# Designing a nanobody against a DUF3293 protein

Our target was a DUF3293 domain-containing protein from Nitrosomonadales.

Target sequence: MITSPLLESYESADYHVDASPSFILKIGIHSPELESIYKTSHKHTAAFITAFNPCSQELSNQENKDRNHKLENLIESLHVDYIHGEGKCGHEDWDGEESFLIFGISEKKASEIGKEFKQNAIVWCDKDAIPQLLLLK

Starting nanobody, numbered sequentially rather than by an antibody scheme: EVQLVESGGGLVQPGGSLRLSCTASGMIGAYNIMGWYRQAPGNQRELAATITTTGPTEYADSVKGRFTISRDKNTVYLQMNSLKPEDTAVYYCHLEDFLNLAVDDEYWGQGTQVTVSS

Here is the predicted structure of the unmutated complex.
Amino acid sequence: MITSPLLESYESADYHVDASPSFILKIGIHSPELESIYKTSHKHTAAFITAFNPCSQELSNQENKDRNHKLENLIESLHVDYIHGEGKCGHEDWDGEESFLIFGISEKKASEIGKEFKQNAIVWCDKDAIPQLLLLK
Amino acid sequence: EVQLVESGGGLVQPGGSLRLSCTASGMIGAYNIMGWYRQAPGNQRELAATITTTGPTEYADSVKGRFTISRDKNTVYLQMNSLKPEDTAVYYCHLEDFLNLAVDDEYWGQGTQVTVSS
């Protein structure tokens, strides 16, 4: 069950995308940078997903890196374009969650990947390039 | 084309066990989700258990601790222990394929009847 404070944390977070140049996705705010990538890549959807801290339970740094390695291997096995990223809370703590922005994936399939890695939510971007939070629980 | 062939249903007494199996054939992506859904008379089809190609599983609360899902490549098994009358249902094998990420590729088996009755 996702609590209201946790939901607010997800909605206020910065979703950093390690493109060249880098940019930030924000829930509910149009991303001109993402829209530009859609046009040049001919993709129309994107999902921002991490394997860090399953069910919002804090794990060790090594455990989280091991989980993200498995997620990256999964993404690579699907032969899709993706960009590295990092989700960060606006809190003074800077323990961000290493993440992946995956292109050309349906909302349902992105949600299933998030569920496999026990995530409470993912960030979904449809063709309008306005990120939205998808609750998985 | 993708085909799902199920087996293992039947009649069993309360407390008994059954093992279902399902083999998927055809052009199937390297990553997919297979599982079992069930539908009792008068109810909607509901999840029983799923397992992904990489191993993670999901279970309905009603079957946790009694059912175990496992897989070997494109064959999935459901070991059902401590069966109760409320487990009586048609059990359907399900595959969600990830061969084309932009579309939803789902396949269903024909169903196998499981009846738990004294």

Every structure and outcome here was computed, and none was checked by experiment.

## 1. E96N

We began in the binder's third loop, CDR3, where E96N exchanged an acid for a shorter, neutral amide. The starting nanobody had no reliable placement on the target, so we could assign E96 no partners.

The modelled interaction stayed about the same, and we kept the start. N96 only grazed target K108, K109 and E112, probably too lightly to anchor anything.

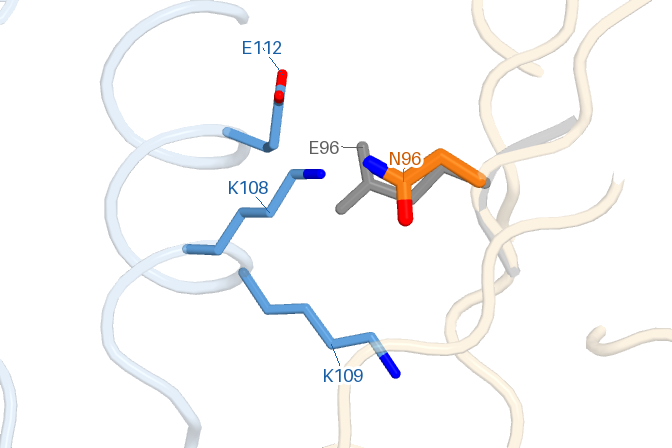
E96N near target K108, K109 and E112, with the old side chain gray, the new one orange and target residues blue. Here and below, any dashes link polar atoms that lie close in one sampled model; only those that persist from model to model count as bonds in the text.

## 2. A102G and D104E

This candidate removed the methyl group at binder position 102 and lengthened the acid at 104. Neither original residue had dependable contacts.

The pair weakened the predicted interaction and was dropped. The placement remained uncertain, leaving no contacts to explain why.

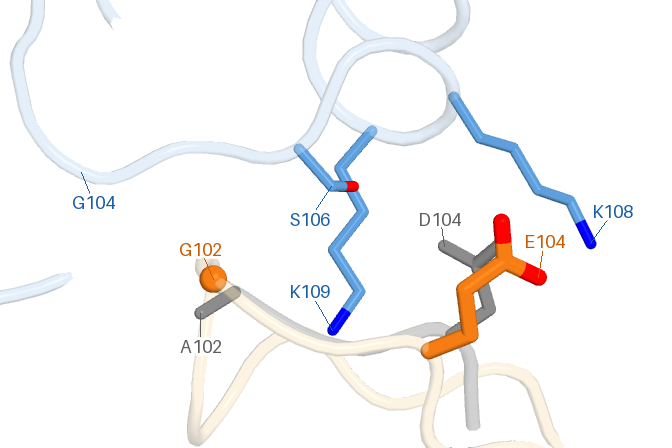
A102G and D104E with target G104, S106, K108 and K109.

## 3. E106L

Still in CDR3, E106L put a hydrophobic side chain in place of another acid with no established partner.

Little changed in the modelled interaction, so the start remained the best design so far. L106 brushed target K108, apparently finding little surface to cover.

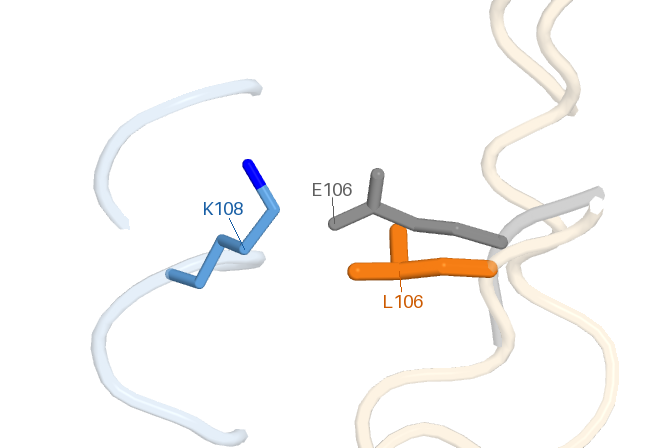
E106L beside target K108.

## 4. A102L and D104Y

We returned to binder A102 and D104, their contacts still undefined, this time with a bulky leucine and tyrosine.

The computed interaction got weaker, and we discarded both. With no trustworthy placement, we could not say why or blame either replacement alone.

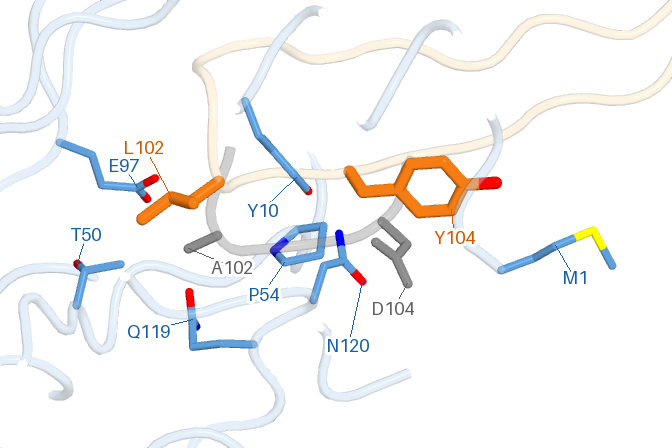
A102L and D104Y, with the old binder laid onto the new pose near target Y10, P54, E97 and Q119.

## 5. A102E

Next, the same unplaced alanine became a glutamate, adding reach and a negative charge.

Here the modelled interaction got stronger, and A102E was carried forward. Binder E102 formed a salt bridge with target K43 and lay against target G104. That charge pair plausibly helped settle CDR3. Neither glycine nor leucine could have supplied it, although each had come with a second replacement.

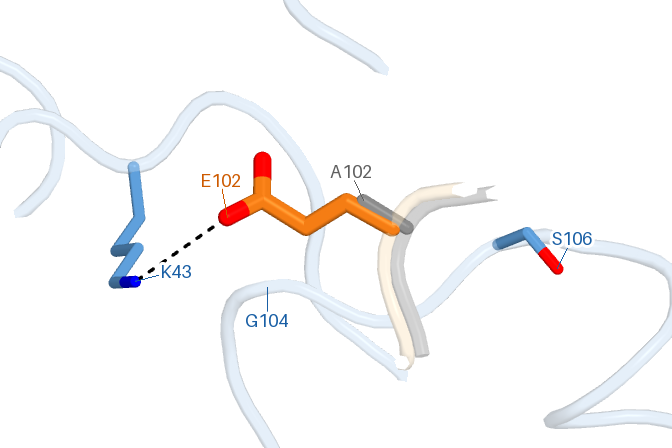
A102E with target K43, G104 and S106.

## 6. T52E

Now we had contacts to reason from. In CDR2, binder T52 rested against target E116 and hydrogen-bonded to it, and this candidate made it a glutamate.

The predicted interaction became much weaker, so T52 stayed. The nanobody no longer had a reliable placement. The likely cause was repulsion: where there had been a hydroxyl to donate a hydrogen bond, one acid would have faced another.

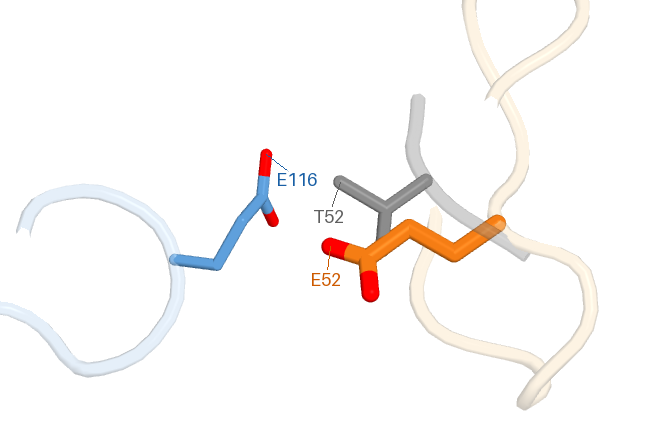
T52E beside target E116.

## 7. D105W

Binder D105 had only a glancing contact with target K109. What would a large tryptophan do there?

It left the modelled interaction essentially level and was not kept. W105 also just skimmed K109. Nearby, binder D104 gained a salt bridge to that lysine while binder N100 lost its backbone hydrogen bond to it, changes that may have cancelled out.

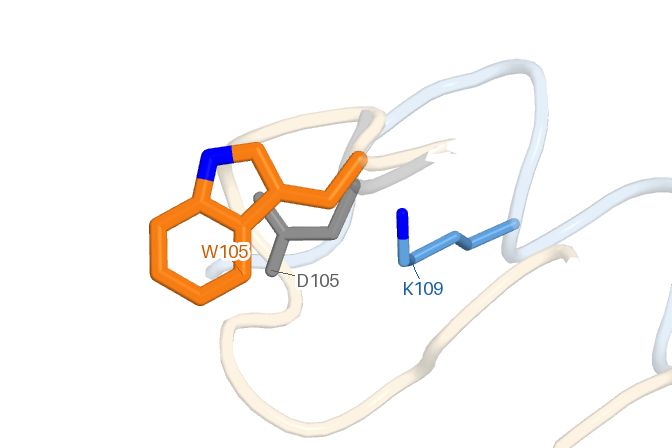
D105W near target K109.

## 8. E106V

By now binder E106 had a salt bridge with target K108, and E106V substituted a short, uncharged side chain.

The computed interaction held about steady, and we stayed with glutamate. Valine lost the bridge and scarcely reached K108. That charge pair seemed dispensable, as salt bridges exposed to water often are.

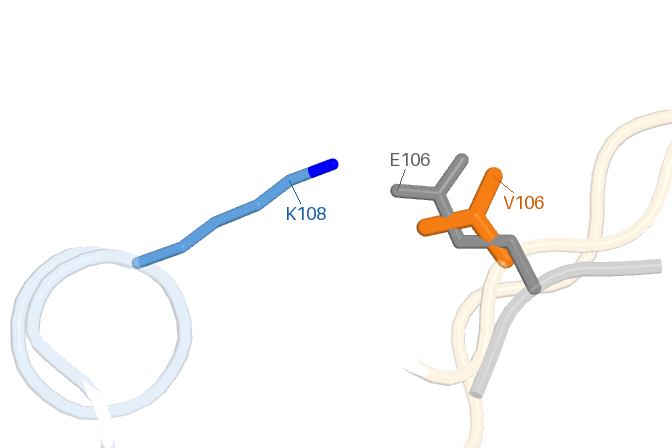
E106V beside target K108.

## 9. P56R and D104Y

This candidate altered two loops. Binder P56 had leaned on target E116, while binder D104 had hydrogen-bonded to target S106 and rested against K108.

Together the replacements made the modelled interaction far weaker, and neither survived. No dependable placement remained to show why. Losing proline's rigidity or aspartate's hydrogen bond might have mattered; both candidates containing D104Y had fared worse, but neither isolated it.

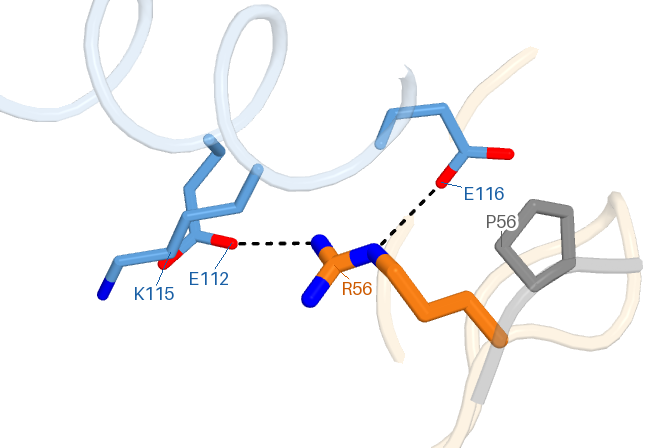
P56R with target E112, K115 and E116.

## 10. V103L

Binder V103 met target K109 through a backbone hydrogen bond. V103L enlarged its side chain by one carbon.

We saw no real shift in the predicted interaction and retained valine. Leucine made the same bond, suggesting that the main chain did the work here.

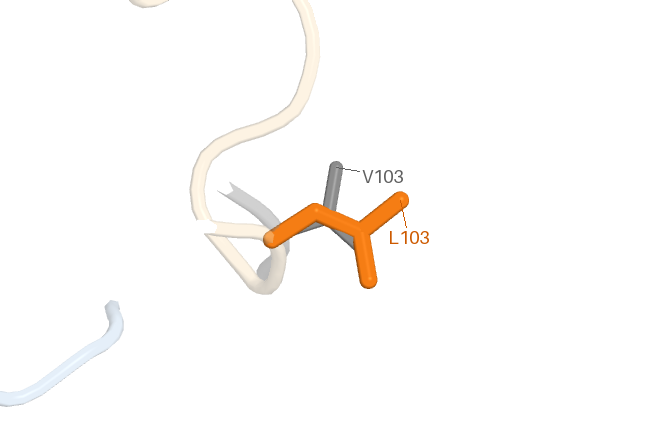
V103L, with no target residue close enough to be drawn.

## 11. N100D

Binder N100 also had a backbone hydrogen bond to target K109. N100D preserved its shape while adding a negative charge.

The modelled interaction was much as before, so asparagine stayed. D100 kept the bond but gained no salt bridge. Presumably an acid had to point at a lysine to benefit from it.

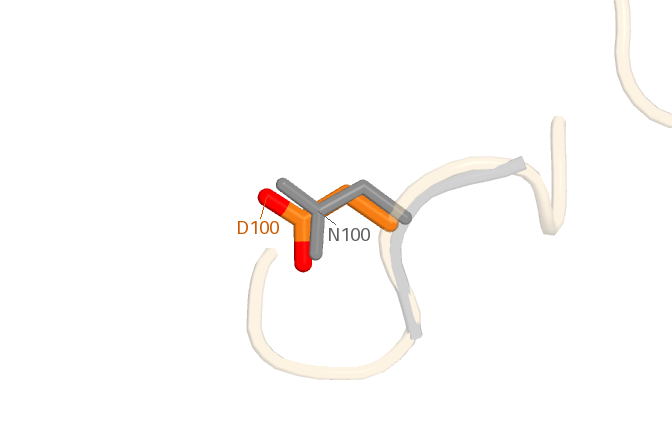
N100D, with no target residue near enough to be shown.

## 12. T52Y and T54Y

Back in CDR2, two threonines became tyrosines. Both had hydrogen-bonded to target E116, and T52 had also pressed against it.

The computed interaction strengthened, making this the best design so far. Binder Y52 lay across target E112, K115 and E116. Binder Y54 contacted target K70, E116 and F117, with a backbone hydrogen bond to E116. Among other shifts, binder T53 gained hydrogen bonds to E116, while binder Y31 lost one.

The rings probably helped by covering more surface, including the carbon stems of charged side chains. Unlike glutamate at 52, tyrosine added size without charge. Still, we could not divide the credit between the two replacements.

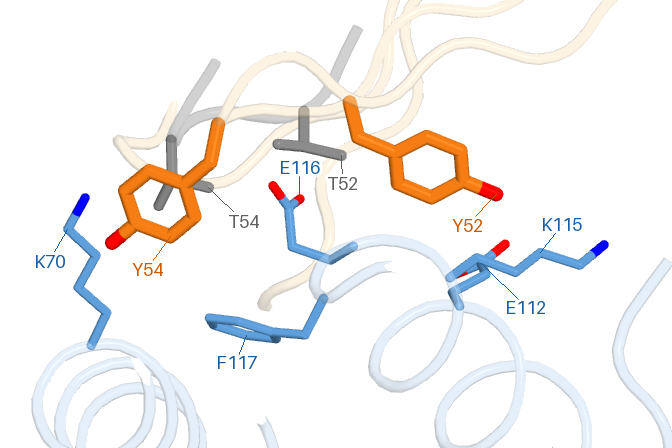
T52Y and T54Y with target K70, E112, K115, E116 and F117.

## 13. F98V

Binder F98 sat against target E112, I113 and E116 and made a backbone hydrogen bond to K109. F98V traded its ring for a small branched group.

The modelled interaction got much stronger, and we carried valine forward. V98 retained only the backbone bond, but binder D105 gained salt bridges with target K108 and K109. Perhaps the smaller residue let CDR3 settle against those lysines; the contacts at 98 alone did not explain the gain.

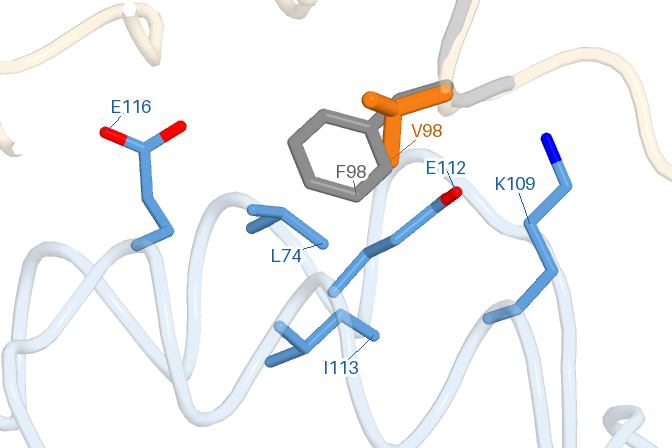
F98V with target L74, K109, E112, I113 and E116.

## 14. P56H and V98F

This candidate put histidine at binder 56 and restored phenylalanine at 98. P56 had been touching target E116 and K118, and V98 had its backbone bond to target K109.

The result was a stronger predicted interaction, and both replacements were kept. Binder H56 rested on target K115 and E116, with a backbone hydrogen bond to E116 and a hydrogen bond to K118. Binder F98 now lay against target K109, E112 and I113. Elsewhere, binder Y31 regained its bond to E116 and Y54 reached target L74, although some contacts went, including binder E96's salt bridge to K109.

Histidine's new bonds offered a tempting explanation, since removing the ring at 98 had just helped. But the ring returned with different contacts, and histidine was never tested alone.

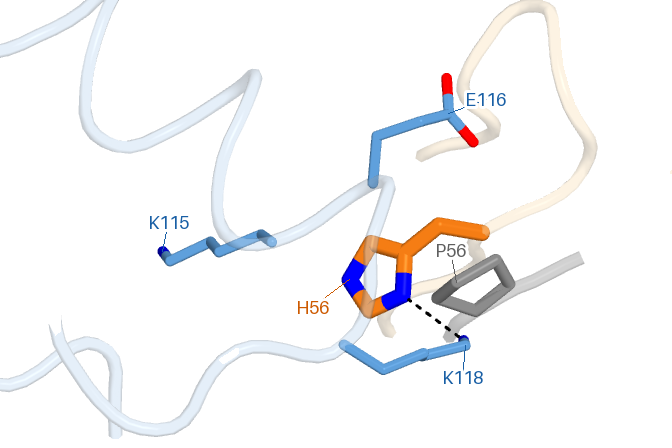
P56H with target K115, E116 and K118.

## 15. H56N

H56N placed a smaller polar residue where the binder's histidine had engaged target K115, E116 and K118.

The modelled interaction weakened sharply, and histidine stayed. N56 still touched E116 and K118 and bonded to the backbone of K115, while binder F98 picked up target L78. Yet position 56 had lost its hydrogen bonds to E116 and K118 and its packing against K115. Polarity alone seemed insufficient without histidine's reach and shape.

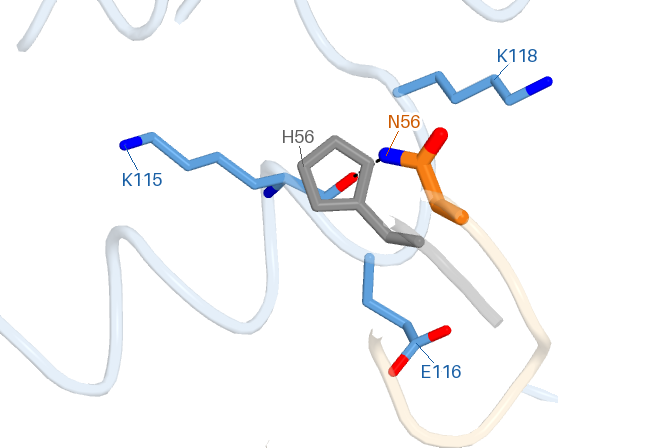
H56N with target K115, E116 and K118.

## What the predictions favored

The best design overall was candidate 14, carrying T52Y, T54Y, P56H and A102E. Its modelled interaction was far stronger than the start's, and its interface was predicted with confidence.

Final nanobody: EVQLVESGGGLVQPGGSLRLSCTASGMIGAYNIMGWYRQAPGNQRELAATIYTYGHTEYADSVKGRFTISRDKNTVYLQMNSLKPEDTAVYYCHLEDFLNLEVDDEYWGQGTQVTVSS

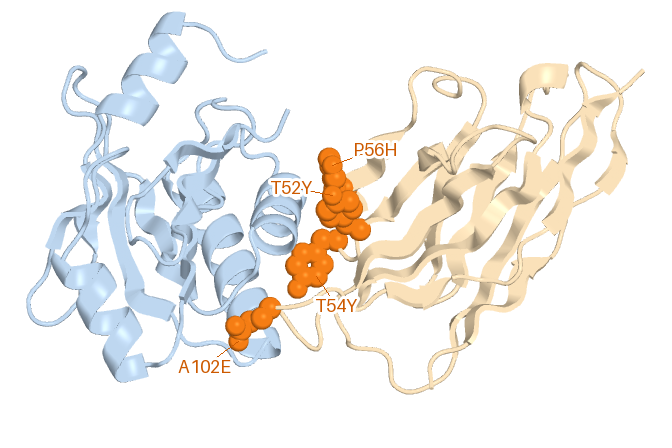
The final complex, with the target pale blue, the binder pale orange and side chains that differ from the start as orange spheres.

Around target E116, the predictions favored CDR2 rings that combined packing with hydrogen bonding: the tyrosine pair at binder 52 and 54, and histidine at 56. Binder Y31 and backbone bonds from positions 53 to 56 converged on that same glutamate, while binder E58 paired with target K115.

In CDR3, they favored an acid at binder 102 facing target K43. Binder L101 covered hydrophobic target L78, V80 and I105, though it was never varied, and backbone bonds from binder 97, 100 and 103 held target K109. Binder 98 accommodated valine or phenylalanine, with valine much preferred while 56 was proline. Binder E96 and E106 paired with target K108, but the single replacements tried at 96, 100, 103, 105 and 106 made little difference.

The predictions argued against an acid at binder 52 and asparagine at 56. More tentatively, because these came only in pairs, they disfavored arginine at 56, glycine or leucine at 102, and glutamate or tyrosine at 104.